# Editing a minibinder against arylformamidase

The target is arylformamidase from Bacillota.

Target sequence: MNIKKIVDLSMPITSQTPIYPGDPKPHITPAATFAENGYNVSRLVLGSHSGTHVDAPFHFREDGLRIDEVPLTCFLGKGVVIDVTGKNDGEAITLDDVTAYLPRLEPGMIVLFHTGWSQYAGTERYFRHPYIAIDVIQAMLERGIRTFFIDALNIDPPDGSSFPAHEAITAANGVIGENFTNFDKIDFANPYIIALPLYLPECDGSPVRAVAVELDS

Starting binder: SLEPKLREAFEQFMRDAKELAKEPNGEEKVKEALQEAKDAYEMGGDLALLRYFNHFIRAYKASKAQ

A model of the two together, with the target as the first chain:
Amino acid sequence: MNIKKIVDLSMPITSQTPIYPGDPKPHITPAATFAENGYNVSRLVLGSHSGTHVDAPFHFREDGLRIDEVPLTCFLGKGVVIDVTGKNDGEAITLDDVTAYLPRLEPGMIVLFHTGWSQYAGTERYFRHPYIAIDVIQAMLERGIRTFFIDALNIDPPDGSSFPAHEAITAANGVIGENFTNFDKIDFANPYIIALPLYLPECDGSPVRAVAVELDS
Amino acid sequence: SLEPKLREAFEQFMRDAKELAKEPNGEEKVKEALQEAKDAYEMGGDLALLRYFNHFIRAYKASKAQ
């Protein structure tokens, strides 16, 4: 089994990374430098939901699995890219928008909602993202999907008034991934997705270095 | 539309912030909340500000329910 292509699905984490309003800001600062110490070391201060990241059920459920308790098989597997790039600011992605994809979904697959919003990262428009309607989430959960990734700030309505997708997915012991990018670069069939969290005991989520892999077997 | 929702959330934020200011360390917490609101607006405009207000309102209600 050989790797033919790798697509990096991750955004940079810097002081300029868009964050969910109210979440901790990233700070990456020198702790040692060649000029002073003869080597480089950085201090990282990050929210658990910084940049491209995954959510554990604990994020929304007090009795939910922590990020280190979620089976690793939730963070890697066959991906399905759902093309929903035709939506405008703040619009819902509806069941009609995804009907053609539903027969292709099998338990254990990872859904990637390709909104195209990653192109707006670093601008105000990134915050006026489309979102996934709850009936889409429920239909995919019924088909055994437990891992949902999106190339936008958040999977739920951009006004922050409610979180029905977060609630439904975490209630099913599923995981959410947000702030993904480069879904348009996945130009091969049957991508294999890898988005492993850091080993963070008792934590509610983790930044990831996410990739889509083309395998030749 | 966005403006009526933002006005309503701002008014609720201000009411909750006034009550918070009466609690121990409340004035410092309100200063922090105002800075977070400013940062949200600078980052993402009215919609990011609305998200911050809804976040604050929800957190404050949760703190009072225990």

All structures and binding effects described here come from computer predictions, not laboratory measurements.

## Design 1: p.Met43Gln

The binder's Met43, in helix 2, rests against the target's Pro18, Ile19 and Phe127. True or false: glutamine here would outperform the parent, the best design so far, which at this point is the starting binder.

False, the two are predicted to tie. Gln43 still touches Pro18 and Phe127 and hydrogen-bonds to the Ile19 backbone, while the binder's Arg51 loses some contacts. Gains and losses may cancel.

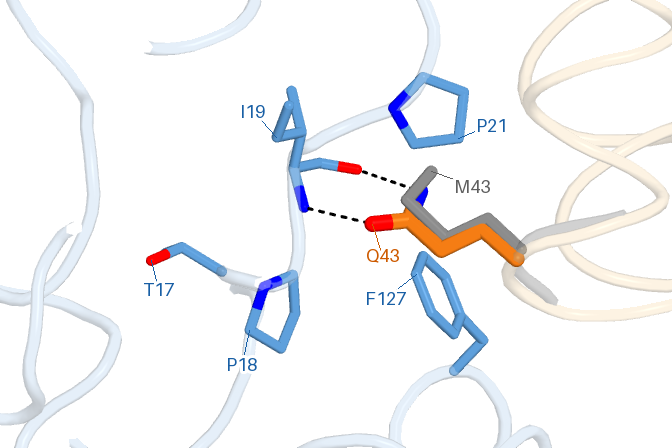
The p.Met43Gln edit near target Pro18, Ile19 and Phe127, with the old side chain gray, the new one orange and target residues blue. Throughout, dashed lines are the polar contacts of just the one model drawn; the text goes by what most predictions agree on, which may be fewer bonds.

## Design 2: p.Asn54Arg

The binder's Asn54, in helix 3, hydrogen-bonds to the backbone of target Asp159 and touches Gly160. What does arginine do to binding?

Predicted binding is essentially unaltered. Arg54 keeps the hydrogen bond, adds a salt bridge to Asp159 and trades Gly160 for Ser161. The cost of ordering a flexible side chain may offset the charge pairing.

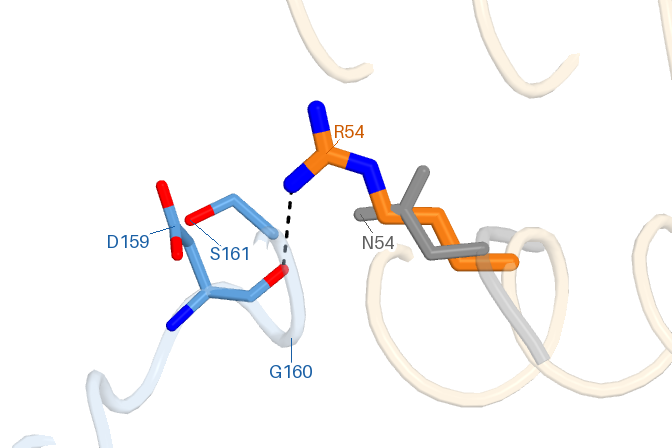
The p.Asn54Arg edit beside target Asp159, Gly160 and Ser161.

## Design 3: p.Gly44Asn

Gly44, in a binder loop, grazes the target's Glu124 and Phe127. Does asparagine sacrifice binding strength?

Yes, predicted strength falls sharply, and the binder cannot be placed reliably. The loop may need glycine's backbone freedom or lack room for a side chain.

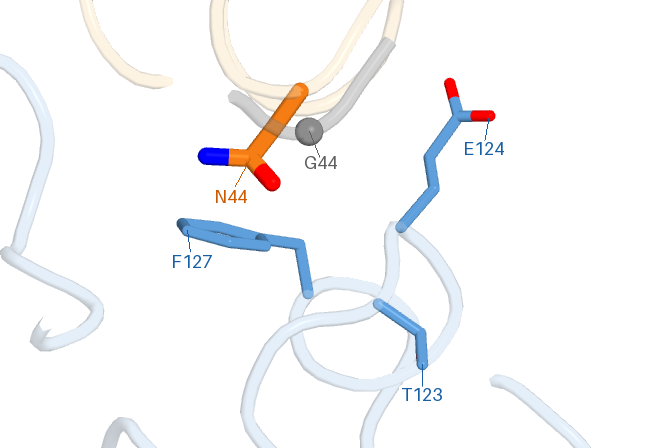
The p.Gly44Asn edit near target Thr123, Glu124 and Phe127.

## Design 4: p.Leu47Trp and p.Arg51Phe

In binder helix 3, Leu47 touches the target's Arg128, Pro158 and Asp159. Arg51 lies against Tyr20, Pro21 and Asp159, and hydrogen-bonds to His129 and the Phe127 and Pro158 backbones. How does this aromatic pair compare with the parent?

Its predicted affinity falls short. Trp47 keeps leucine's partners, but Phe51 gives up the hydrogen bonds and shifts toward Gly160 and Phe163. Binder Met43 also leaves target Pro18. The rings may fit poorly, though neither can be blamed alone.

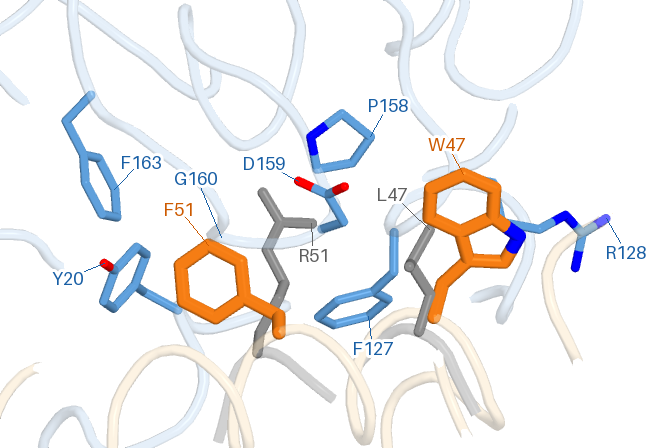
The p.Leu47Trp and p.Arg51Phe edits among target Tyr20, Phe127, Arg128, Pro158 and Asp159.

## Design 5: p.Leu47Ala and p.Leu50Met

The binder's Leu47 meets target Arg128, Pro158 and Asp159, and Leu50, a turn along helix 3, also meets Asp159. Is this pair of edits an improvement?

No, it is predicted to be on par. Ala47 touches Phe127 and Arg128, and Met50 stays against Asp159, while binder Arg51 and Asn54 shed some contacts. Leucine's bulk at 47 seems dispensable, at least alongside Met50.

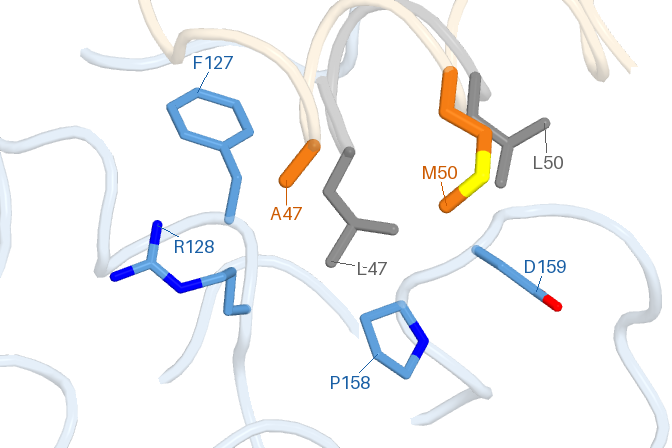
The p.Leu47Ala and p.Leu50Met edits near target Phe127, Arg128, Pro158 and Asp159.

## Design 6: p.Leu47Asn and p.Tyr52Ile

Binder Leu47 lies against the target's Arg128, Pro158 and Asp159, while Tyr52, also in helix 3, covers Pro21 and Gly22. Are these edits deleterious?

Yes, severely so in the prediction, which finds no convincing bound arrangement. Aromatic rings stack well on proline, so losing tyrosine is a plausible cause, but polar Asn47 could also contribute.

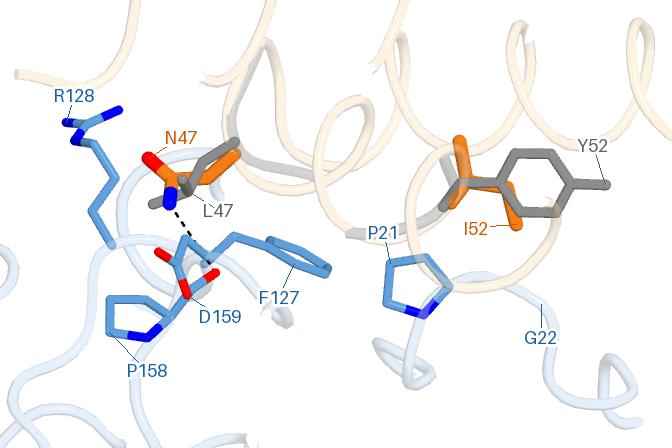
The p.Leu47Asn and p.Tyr52Ile edits near target Pro21, Gly22, Arg128 and Pro158.

## Design 7: p.Arg51Met and p.His55Lys

Binder Arg51 sits by target Tyr20 and Pro21, hydrogen-bonding to His129 and the Phe127 and Pro158 backbones. His55, further along helix 3, only brushes Pro21 and Gly22. True or false: this design would outperform the parent.

True, it is predicted to bind better and becomes the parent. Met51 nestles among Tyr20, Pro21, Phe127, Leu153 and Pro158, a largely nonpolar pocket that may suit a flexible, uncharged chain. Lys55 hydrogen-bonds to the Pro21 backbone and forms a salt bridge with Asp23. Either edit, or both, could supply the gain.

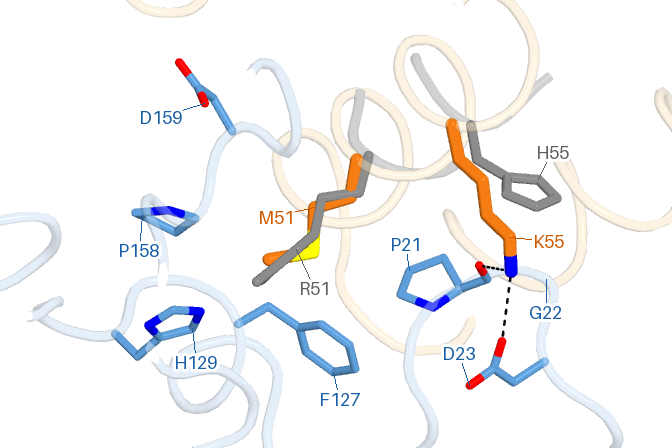
The p.Arg51Met and p.His55Lys edits among target Pro21, Asp23, Phe127, His129 and Pro158.

## Design 8: p.Glu36Gln

Glu36, in binder helix 2, forms a salt bridge with the target's Lys25. What does removing its charge do to binding?

Predicted binding stays about the same. Gln36 loses the bridge and touches Gly22. The binder's Asp39 also pairs with Lys25, which may make Glu36 redundant.

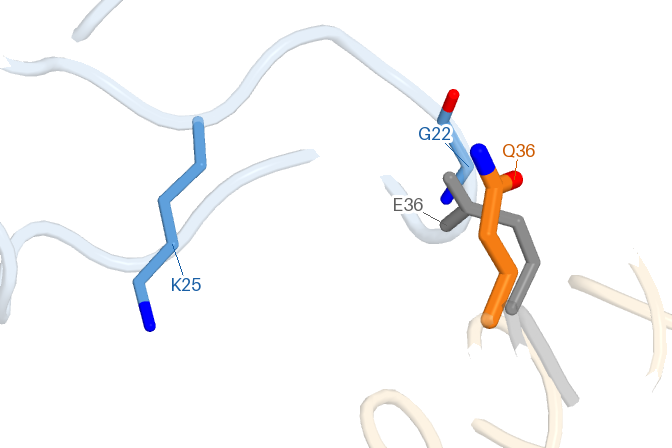
The p.Glu36Gln edit beside target Gly22 and Lys25.

## Design 9: p.Gly45Leu and p.Tyr52His

The binder's loop residue Gly45 has only marginal contact with target Glu124, while Tyr52 lies over Pro21 and Gly22. Do these edits sacrifice binding strength?

Yes, the predicted loss is large, with no trustworthy placement of the binder. Leucine may strain the loop, or the smaller, more polar histidine may cover Pro21 poorly. The effects cannot be separated.

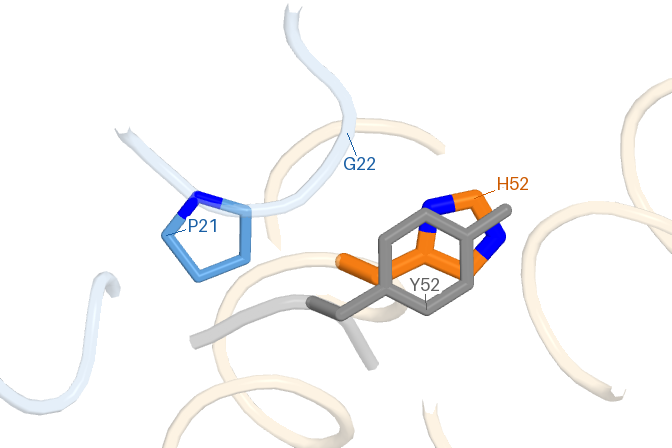
The p.Tyr52His edit beside target Pro21 and Gly22.

## Design 10: p.Arg58Met

Arg58, in binder helix 3, hydrogen-bonds to the target's Gly160 backbone and leans on Phe163. How does methionine compare in affinity?

It closely matches the parent in the prediction. Met58 keeps the Phe163 contact without the hydrogen bond, suggesting that a long chain against this ring is enough.

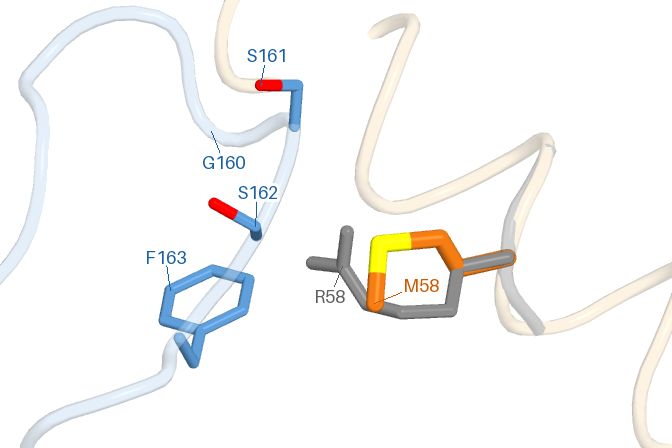
The p.Arg58Met edit near target Gly160 and Phe163.

## Design 11: p.Leu50Asn

The binder's Leu50 rests against target Asp159. Is asparagine an improvement?

No, it is a predicted step backward. Asn50 scarcely reaches Asp159, and binder Lys5 loses its salt bridge to that residue. Binder Leu47 and Met51 lose target Pro158 and Leu153, respectively. New contacts, binder Lys55 with target Tyr20 and binder Arg58 with target Glu167, do not compensate. A sizeable nonpolar chain at 50 probably steadies this region.

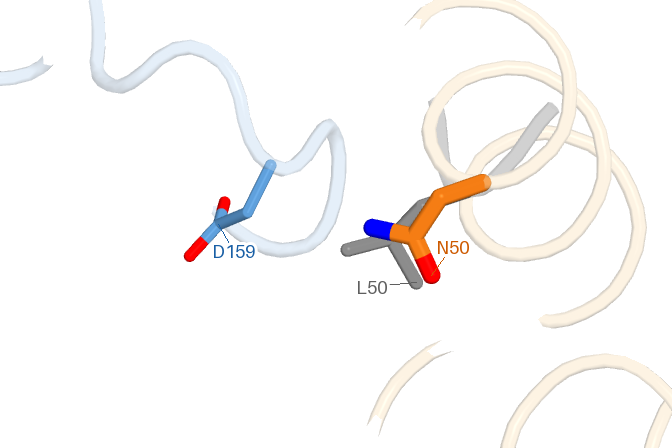
The p.Leu50Asn edit beside target Asp159.

## Design 12: p.Ala48Lys and p.Lys55Ser

In binder helix 3, Ala48 touches the target's Phe127, while Lys55 bonds to Asp23 and the Pro21 backbone. Are these edits deleterious?

Yes, predicted binding is far weaker, and no reliable complex emerges. Lysine may crowd Phe127 and serine is probably too short to reach Asp23, so either could be responsible.

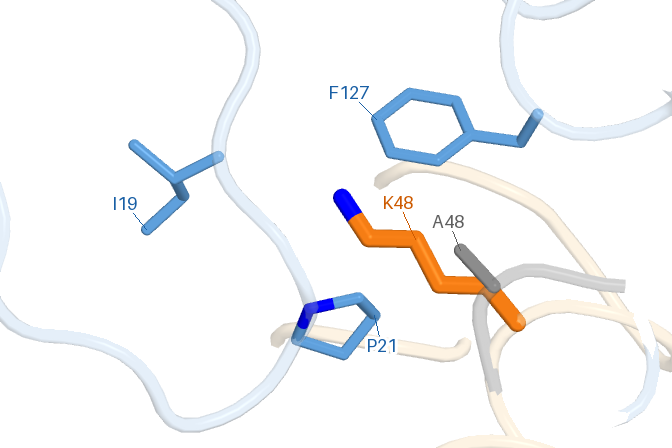
The p.Ala48Lys edit near target Ile19, Pro21 and Phe127.

## Design 13: p.Ala48Met

Here the binder's Ala48, against target Phe127, changes alone. True or false: methionine would outperform the parent.

False, it is predicted to underperform badly, with the binder's position left uncertain. Since even a flexible, nonpolar chain fares poorly, size is the likely problem.

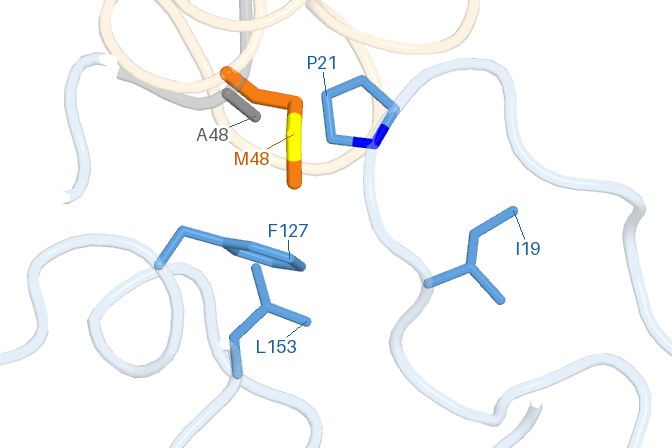
The p.Ala48Met edit among target Ile19, Pro21, Phe127 and Leu153.

## Design 14: p.Leu47Met

In the current parent, binder Leu47 touches the target's Arg128 and Pro158. What does methionine do to binding?

Predicted binding is enhanced, and this design becomes the parent. Met47 keeps those partners and adds Phe127 and Asp159. Its unbranched chain may follow this surface more closely than leucine does.

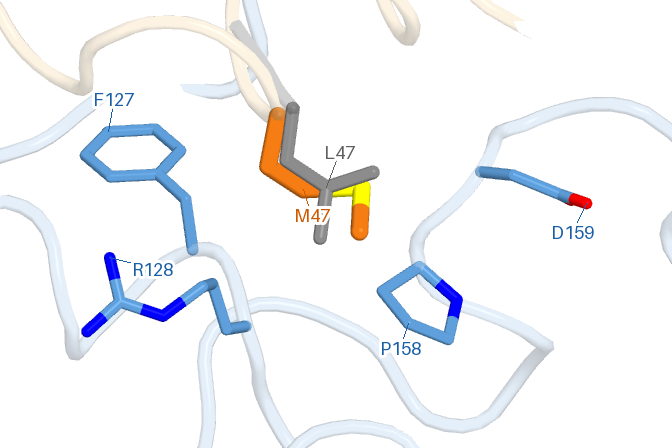
The p.Leu47Met edit among target Phe127, Arg128, Pro158 and Asp159.

## Design 15: p.Ala48Val

Binder Ala48 still sits against target Phe127. Does valine sacrifice binding strength?

Yes, predicted strength drops steeply. Val48 touches Pro21 as well as Phe127, and binder Asn54 gains target Ser161, but binder Glu36 and Asp39 lose their salt bridges to target Lys25. Even this modest enlargement may wedge the binder out of position, consistent with the lysine and methionine results.

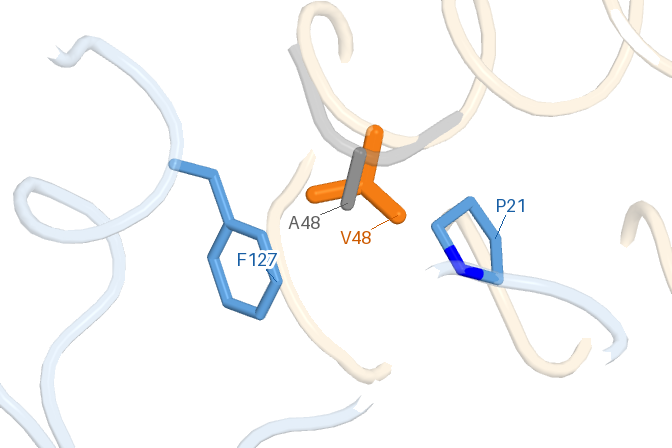
The p.Ala48Val edit beside target Pro21 and Phe127.

## Design 16: p.Met43Phe

The binder's Met43 now touches target Pro18, Ile19, Pro21 and Phe127. How does phenylalanine compare with the parent?

It falls short in predicted affinity. Phe43 keeps Pro18 and Phe127 but exchanges Ile19 and Pro21 for Gln16 and Thr17. A rigid ring may not fit where slender methionine and glutamine do.

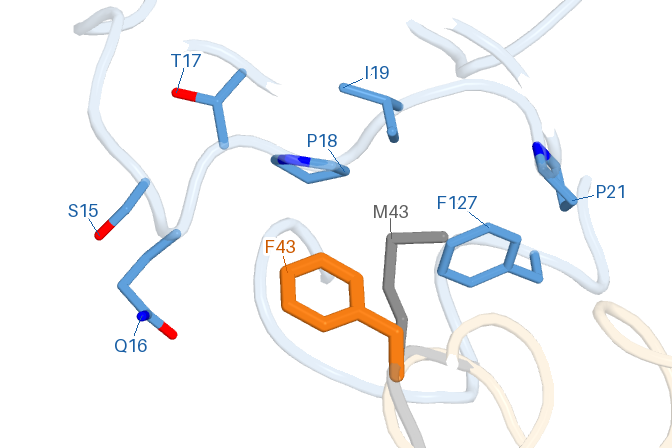
The p.Met43Phe edit near target Gln16, Thr17, Pro18, Ile19, Pro21 and Phe127.

## What the target wants from a binder

The best overall is design 14, carrying p.Leu47Met, p.Arg51Met and p.His55Lys. It is predicted to bind far better than the starting binder, with a confidently modelled interface.

Final binder: SLEPKLREAFEQFMRDAKELAKEPNGEEKVKEALQEAKDAYEMGGDMALLMYFNKFIRAYKASKAQ

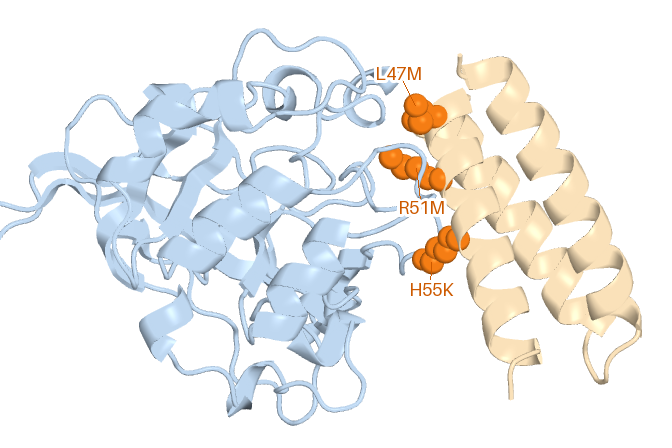
The whole final complex, with the target pale blue, the binder pale orange and the changed side chains as orange spheres.

The predictions favor flexible, nonpolar side chains around the target's Pro21, Phe127 and Pro158, supplied by binder Met43, Met47 and Met51. Glutamine is tolerated at 43. They also favor binder Lys55 reaching target Asp23, although its benefit is seen only together with Met51. Binder position 50 suits leucine, or apparently methionine, against target Asp159, whereas positions 36, 54 and 58 each accept a substitution with little effect.

The predictions argue against enlarging binder Ala48, replacing Gly44 with asparagine, putting asparagine at 50, or placing bulky rings at 43 or jointly at 47 and 51. Keeping binder Gly45, and Tyr52 over target Pro21, also looks prudent, though neither is changed on its own.